# A minibinder against a DUF922 protein

The starting design is a 74-residue minibinder that lays a helix against a target helix and pairs its first strand with a target strand. The target is a DUF922 domain-containing protein from Bacteroidota. All structures and effects here come from prediction, and real binding may differ.

Target: MKSSKILIQFFTLLISLNLFSQKIIVNGQESNGKLTWDDFTGKADKSTPFKAFTSFRYKTKIEGISFVGDTAIINGYEVILELDPKKSWAIKDEVSDELLVHEQGHFNIGILCIREIMEKFKQTKFTKSNFSQLLSNLFKSTTNKYSELTLNYDKETDHSKNKVQQAKWNKFFTEELKGTN

Starting design: EDDDDFDEVLEELLRRALSALDDDGSARLRITIEFNMKKFGDGVEQEIKINFQPLNADDEDTFFFSFKRRRRRR

The two are predicted to dock like this:
């Protein structure tokens, strides 16, 4: 009986060690988030003036819910950023290393977004009465913030054409993604 | 509106999770929320897909929602 209780506690601890996971997916594989032009496999939209386009998806997976009194505990969750393979494209003979840095910036904004989603998930105290509202606010506020960031990125850099602004944004990404500040 | 639809679906997910609780106060389930982000003009469209899957062996209560939100620059 005592060894059964110890085994149950150990099993519960192992499940707890898998409470959260954060992943970046490129070409169906886990990635560190650095892109190459080979990752842009979508059909080019030549009706626009753009030579490349970066599109991505956020996915959140919730694995089980427990209640201790009124407190809701999410037993496991995963946040995934995935480069959208059908909507990310490049006109391969018209692109450059400098343009790749610009497109990497769009994907970097996605990386910052999933990082903030994960941190907010870890910090939120869910209850039966607030679960749906807090979860909604978490996703709405975070995805809206990073949607604005991506629009400002293109506006300020003029879609890579403003090299001074591009350099400022590149520094911002380097600092944010290394955790330096 | 589309924000109300998202809130209503999350309320439904909670109700289903509560109805699926085992004796120890837990439910085995999987919820997937996917945001597909698309720029257009000076705005963003989100396509939101939600899948709920109870993980009990004989449960057939899987369901799926899909809807879109459009937001312009704030």
């Amino acid at each position: 009986m005592k060894s059964s209780k110890i085994l149950i506690q150990f099993f519960t601890l192992l499940i707890s060690l898998n409470l959260f996971s954060q992943k970046i997916i490129v070409n169906g594989q886990e990635s560190n988030g650095k892109l190459t032009w080979d990752d842009f496999t979508g059909k080019a939209d030549k009706s626009t003036p753009f030579k490349a386009f970066t599109s991505f998806r956020y996915k959140t997976k919730i694995e089980g819910i427990s209640f201790v009194g009124d407190t809701a505990i999410i037993n496991g969750y995963e946040v995934i950023l995935e480069l959208d393979p059908k909507k990310s494209w490049a006109i391969k003979d018209e692109v450059s290393d400098e343009l790749l840095v610009h497109e990497q910036g769009h994907f970097n904004i996605g990386i910052l977004c999933i990082r903030e989603i994960m941190e907010k998930f870890k910090q939120t105290k869910f209850t039966k009465s607030n679960f749906s509202q807090l979860l909604s606010n978490l996703f709405k506020s975070t995805t809206n913030k990073y949607s604005e960031l991506t629009l400002n990125y293109d506006k300020e850099t003029d879609h890579s054409k403003n090299k001074v602004q591009q350099a400022k944004w590149n520094k911002f990404f380097t600092e944010e993604l290394k955790g330096t500040n | 509106e589309d924000d109300d639809d998202f809130d209503e679906v999350l309320e439904e997910l909670l109700r289903r999770a509560l109805s699926a609780l085992d004796d120890d106060g837990s439910a085995r389930l999987r919820i997937t929320i996917e945001f597909n982000m698309k720029k257009f003009g000076d705005g963003v469209e989100q396509e939101i897909k939600i899948n709920f899957q109870p993980l009990n062996a004989d449960d057939e209560d899987t369901f799926f929602f899909s809807f879109k939100r459009r937001r312009r620059r704030r």

The binder's helix meets target Phe131, Leu135 and Phe139, while its strand runs along target Tyr58 to Gly64. Below, residues belong to the binder unless labeled as the target's. Each design is compared with the baseline, the best so far.

## Tyrosine in place of Arg30, alanine in place of Arg69

Arg30 forms a salt bridge with target Glu63, while Arg69 grazes the target helix. The pair is predicted to be very harmful. Tyr30 hydrogen-bonds to Glu63 and Ala69 has no stable contact, so lost charge pairing may be the cost.

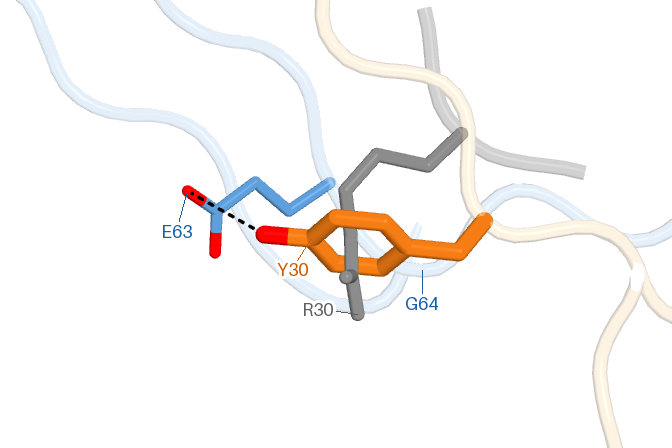
Tyrosine in place of Arg30 near target Glu63, with the old side chain gray, the new orange and target residues blue. Throughout, dashed lines are the polar contacts of just the one model drawn; the text goes by what most predictions agree on, which may be fewer bonds.

## Glutamate in place of both Ile33 and Gln46

Ile33 pairs its backbone with target Thr60 and touches target Phe139; Gln46 hydrogen-bonds to target Thr143. This design is computed to be favorable and becomes the baseline. The pose shifts, Glu33 adds hydrogen bonds to Thr60, and Glu46 bonds to target Ser147. The extra bonds may help secure the strand.

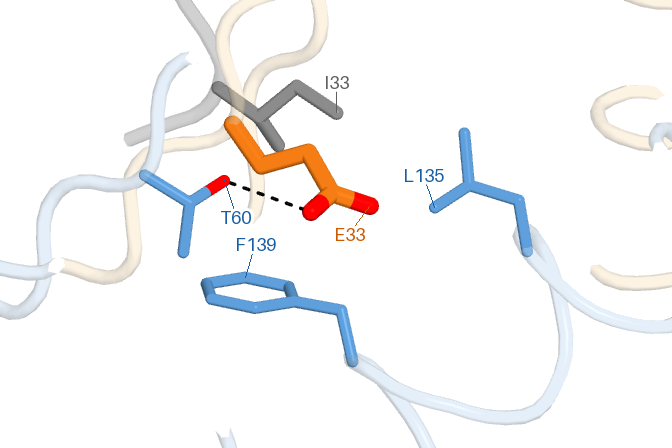
Glutamate in place of Ile33, with target Thr60 and Phe139.

## Valine in place of Leu18, asparagine in place of Leu21, aspartate in place of Glu46

Both leucines rest on target Phe67, and Glu46 bonds to target Ser147. The predicted effect is very harmful. No reliable binding arrangement emerges, perhaps because the aromatic ring loses hydrophobic cover.

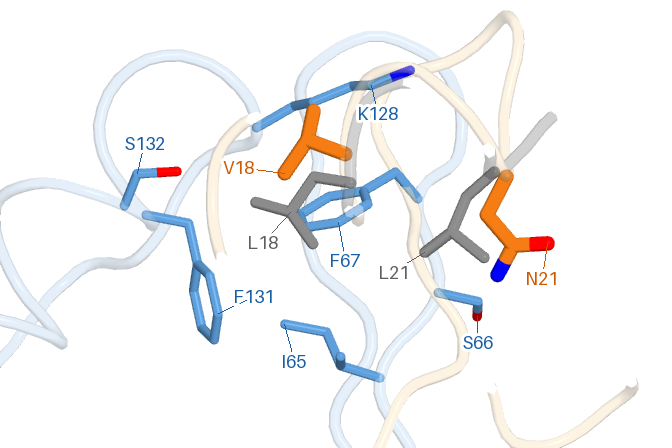
Valine in place of Leu18 and asparagine in place of Leu21, overlaid on the earlier pose near target Phe67 and Phe131.

## Arginine in place of Asp23, isoleucine in place of Glu33

Asp23 makes a backbone bond with target Gly69, and Glu33 bonds to target Thr60. Together the substitutions are computed to be strongly unfavorable. The pose moves, Arg23 loses contact, and Ile33 keeps the strand pairing without the extra bonds. Either loss could matter.

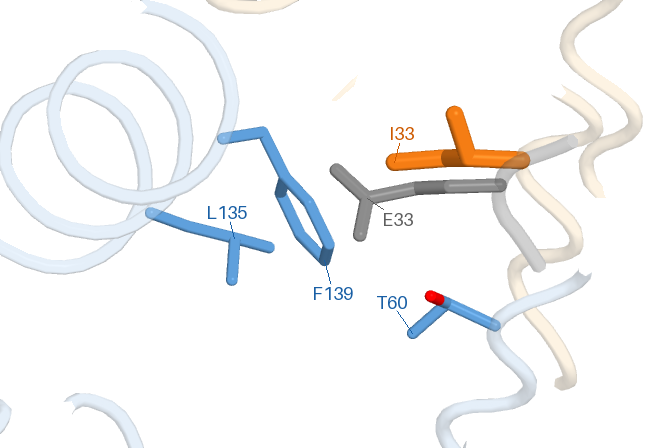
Isoleucine in place of Glu33, with target Thr60 and Phe139.

## Tyrosine in place of Phe35, glutamate in place of Val44

Phe35 nestles among target Tyr58, Phe139 and Thr143, and Val44 touches target Phe53. This combination is predicted to be very harmful. Its placement becomes uncertain; a charge at valine's hydrophobic contact is one possible cause.

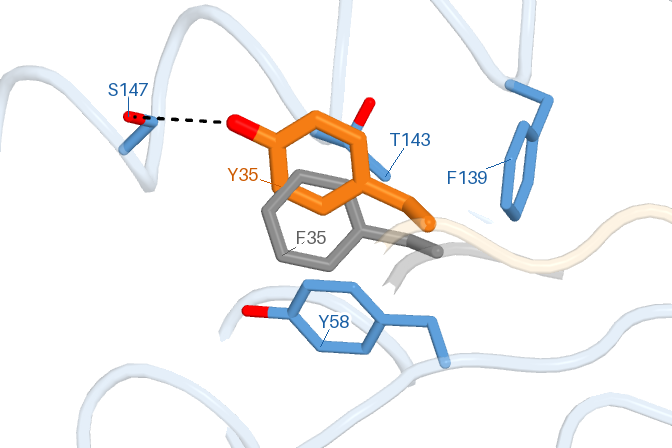
Tyrosine in place of Phe35, with target Tyr58, Phe139 and Thr143.

## Leucine in place of Arg28, tyrosine in place of Ile31

Arg28 only brushes the target, whereas Ile31 fits against target Ile62, Phe131 and Leu135. The computed result is unfavorable. Leu28 makes no lasting contact, and Tyr31 trades Phe131 for a hydrogen bond to target Ser136, suggesting a poorer hydrophobic fit.

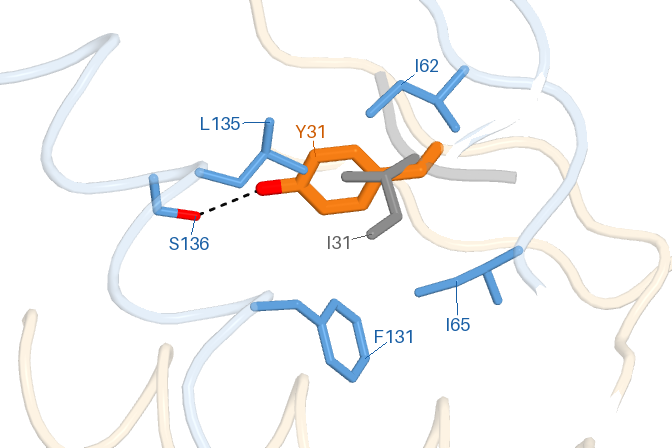
Tyrosine in place of Ile31, with target Ile62, Phe131 and Ser136.

## Valine in place of Arg30, threonine in place of Asp42, glycine in place of Arg72

Arg30 lies against target Lys61 and pairs with target Glu63; the other two are peripheral. The set is predicted to be very harmful, leaving no dependable pose. As with tyrosine, removing the charge at position 30 may contribute.

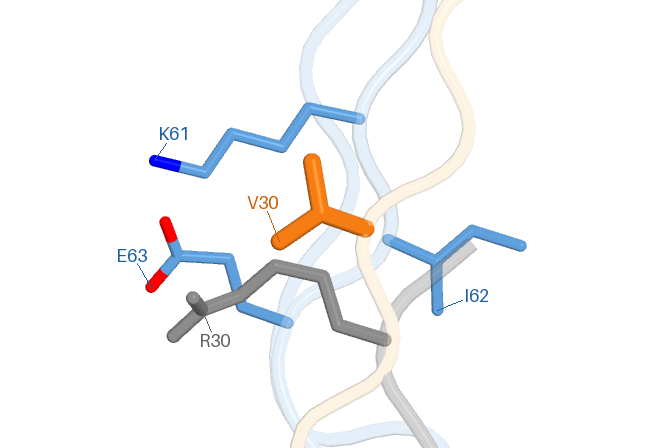
Valine in place of Arg30, with target Lys61 and Glu63.

## Arginine in place of Leu14, phenylalanine in place of Leu29

Leu14 contacts target Ser132, Leu135 and Ser136, and Leu29 pairs its backbone with target Ile65. These substitutions are computed to be unfavorable. Arg14 moves to target Ser129 and Phe131, while Phe29 pairs with target Glu63 and Gly64. Disturbed helix packing or altered strand pairing could be responsible.

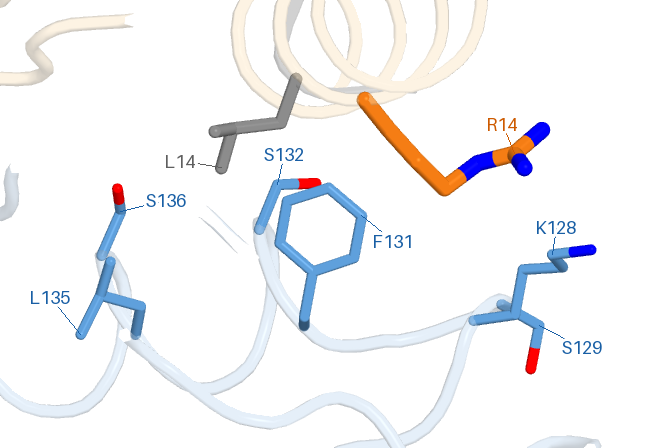
Arginine in place of Leu14, with target Ser129, Phe131 and Leu135.

## Alanine in place of Asp23, isoleucine in place of Glu33

Asp23 and Glu33 hold target Gly69 and Thr60, respectively. Prediction marks this pair as very harmful. Ala23 loses contact and Ile33 forgoes the extra hydrogen bonds. Both designs restoring isoleucine also replace Asp23, so the two effects remain entangled.

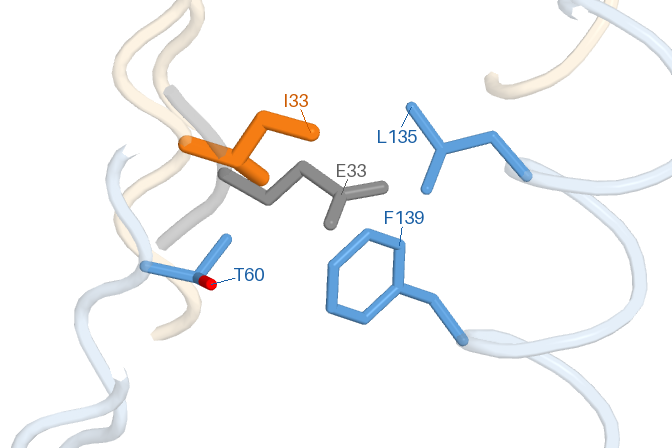
Isoleucine in place of Glu33, beside target Thr60, Leu135 and Phe139.

## Isoleucine in place of Leu18, arginine in place of Lys39

Leu18 touches target Phe67 and Phe131; Lys39 pairs with target Asp45 and lies near target Phe53. The design is predicted to be helpful and becomes the baseline. Ile18 keeps both rings and adds target Lys128. Arg39 bonds to target His106 and the Thr54 backbone, and forms a salt bridge with target Asp154. Arginine's several hydrogen-bond donors plausibly suit this site, though Ile18 may share the credit.

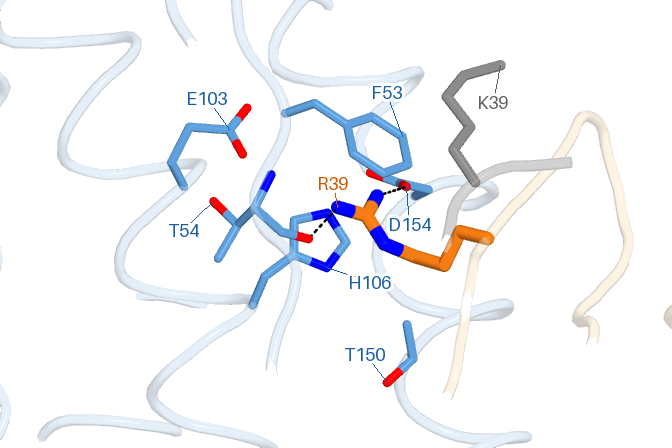
Arginine in place of Lys39, with target Thr54, His106 and Asp154.

## Threonine in place of Gly25, tryptophan in place of Phe35, leucine in place of Asp42

Gly25 makes a backbone bond with target Phe67, Phe35 sits against target Tyr58 and Phe139, and Asp42 is marginal. The trio is computed to be strongly unfavorable. No trustworthy pose remains; tryptophan may be too bulky, or the loop may need glycine's flexibility.

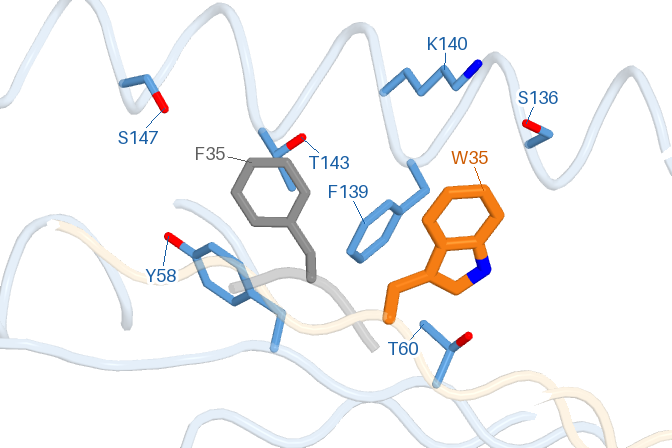
Tryptophan in place of Phe35, with target Tyr58, Phe139 and Thr143.

## Asparagine in place of Ala27, arginine in place of Leu29, valine in place of Ile48

Ala27 skims target Ile65, Leu29 pairs with its backbone, and Ile48 touches target Phe139. The prediction is very harmful, with no settled placement. Disturbing the strand's start or trimming contact with Phe139 could explain it.

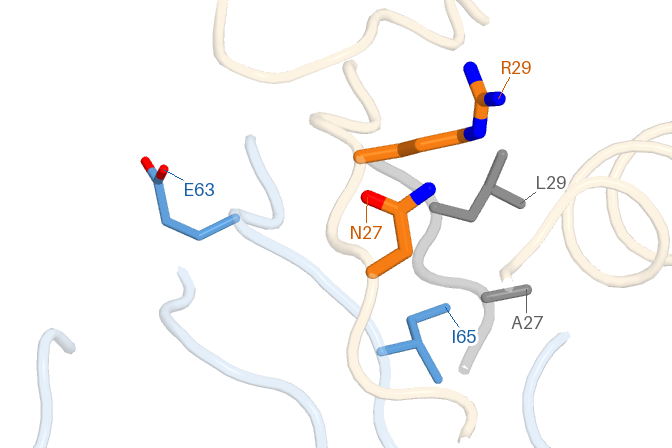
Arginine in place of Leu29 and asparagine in place of Ala27, with target Glu63 and Ile65.

## Asparagine in place of Asp7, valine in place of Asp42, leucine in place of Glu46

Asp7 pairs with target Lys140, Asp42 grazes target Leu151, and Glu46 bonds to target Ser147. Removing all three charges is computed to be strongly unfavorable. The pose becomes unreliable, possibly through weaker attraction to the lysine-bearing target helix.

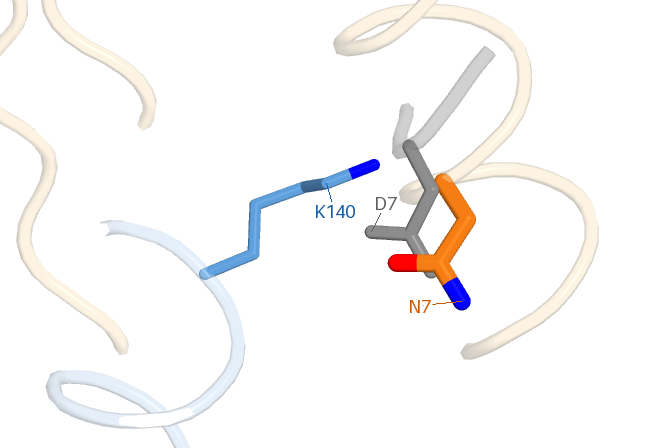
Asparagine in place of Asp7, overlaid on the earlier pose near target Lys140.

## Proline in place of Asp3, tryptophan in place of Asn36

Asp3 has no stable contact in this baseline, and Asn36 just reaches target Arg57. The pair is predicted to be very harmful. Trp36 leans on Arg57, Pro3 stays clear, and target Lys140 switches its salt bridge from Asp7 to Asp2. These contacts hardly explain so large a drop.

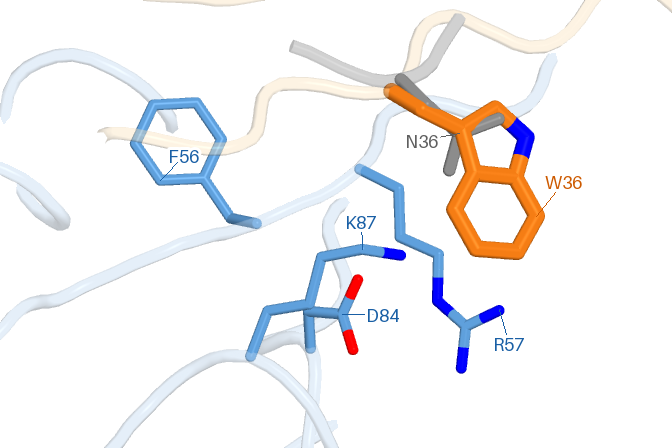
Tryptophan in place of Asn36, with target Phe56 and Arg57.

## Lysine in place of Arg15, tryptophan in place of Asn36

Arg15 and Asn36 lightly touch target Ser132 and Arg57, respectively. The computed outcome is strongly unfavorable, and the pose is uncertain. A second setback involving Trp36 casts suspicion on its bulk, without isolating it.

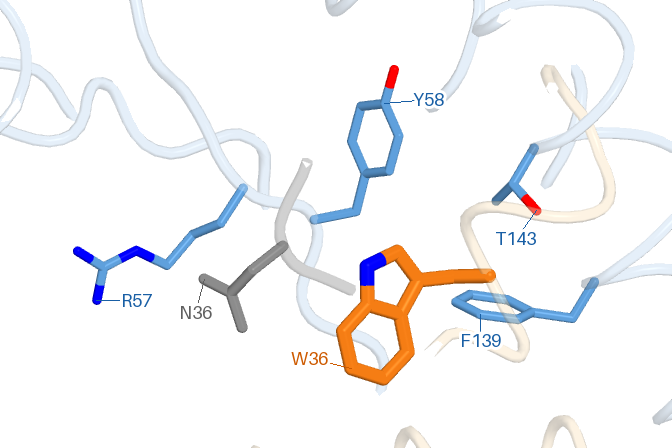
Tryptophan in place of Asn36, overlaid on the earlier pose near target Arg57 and Tyr58.

## Histidine in place of Leu29, lysine in place of Arg71

Leu29 pairs with the backbone of target Ile65, and Arg71 forms a salt bridge with target Glu148. This design is predicted to be very harmful. Lys71 keeps the bridge, but His29 loses the pairing and the preceding loop sheds contacts, pointing toward position 29.

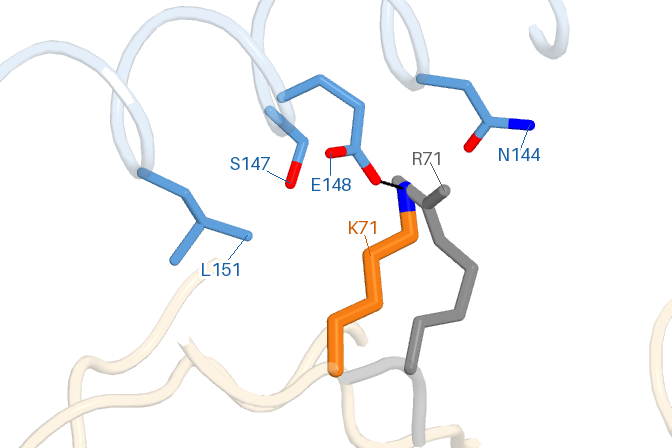
Lysine in place of Arg71, with target Asn144 and Glu148.

## Glutamate in place of Asp7, tyrosine in place of Phe35, histidine in place of Arg69

Asp7 pairs with target Lys140, Phe35 meets target Tyr58, Phe139 and Thr143, and Arg69 bonds to target Asn144. The combination is computed to be favorable and becomes the baseline. Glu7 gives up the salt bridge but reaches target Ser136 and bonds to target Asn137; its length may help. His69 leaves the interface, and Asp3 takes up Asn144. Tyr35 preserves phenylalanine's contacts, which suggests Glu44 was the earlier liability.

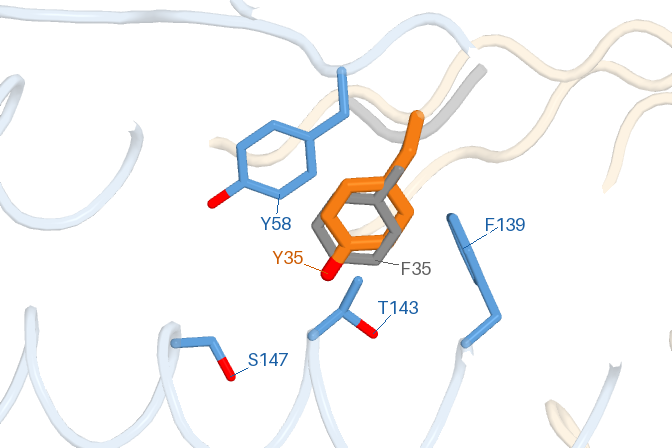
Tyrosine in place of Phe35, among target Tyr58, Phe139 and Thr143.

## Lysine in place of Arg15, isoleucine in place of Thr32

Arg15 brushes target Ser132, and Thr32 rests on target Lys61. The predicted effect is harmful. Lys15 gains a backbone-mediated bond to Ser132 and Ile32 retains Lys61, while Asp24 and Arg74 lose contacts elsewhere. The local contacts offer no clear explanation.

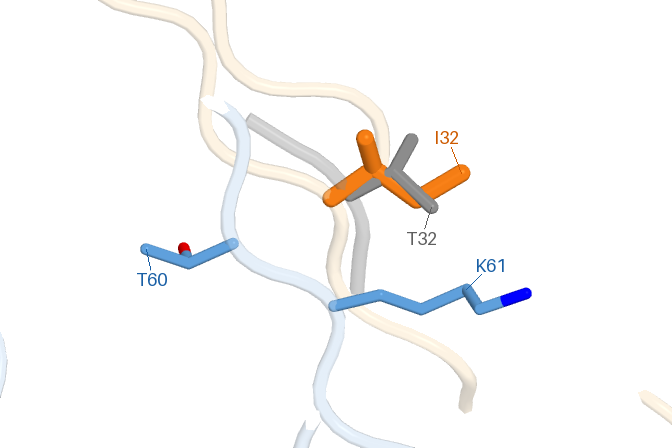
Isoleucine in place of Thr32, with target Thr60 and Lys61.

## The best design

The best design carries Glu7, Ile18, Glu33, Tyr35, Arg39, Glu46 and His69. It is predicted to be far better than the start, with a confidently modeled interface.

Final design: EDDDDFEEVLEELLRRAISALDDDGSARLRITEEYNMKRFGDGVEEEIKINFQPLNADDEDTFFFSFKHRRRRR

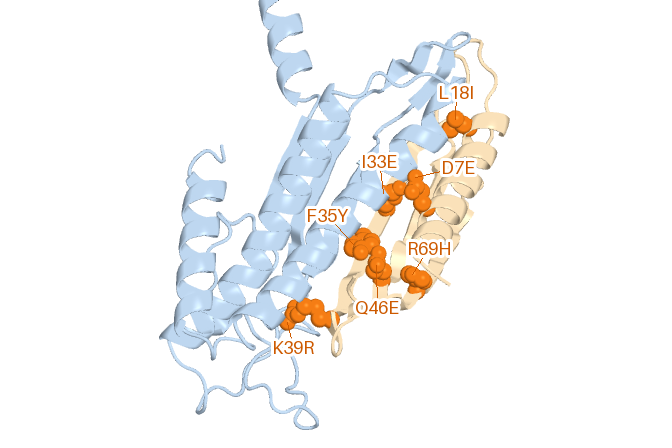
The final complex, target pale blue and binder pale orange, with side chains that differ from the start as orange spheres.

## What this target wants

The predictions favor a strand paired along target Tyr58 to Ile65, with leucine at 29, arginine at 30 facing target Glu63, and glutamate at 33 bonding to target Thr60. They favor aliphatic side chains at 14, 18, 21, 31 and 48 against the target's hydrophobic patches, and phenylalanine or tyrosine at 35. Arginine suits position 39 near target Asp154, and acids suit 3, 7 and 46 around target Lys140.

They disfavor designs that put charges at hydrophobic contacts, introduce tryptophan at 35 or 36, or alter Asp23 or Gly25 in the loop. Because substitutions always come in groups, each individual preference remains an inference.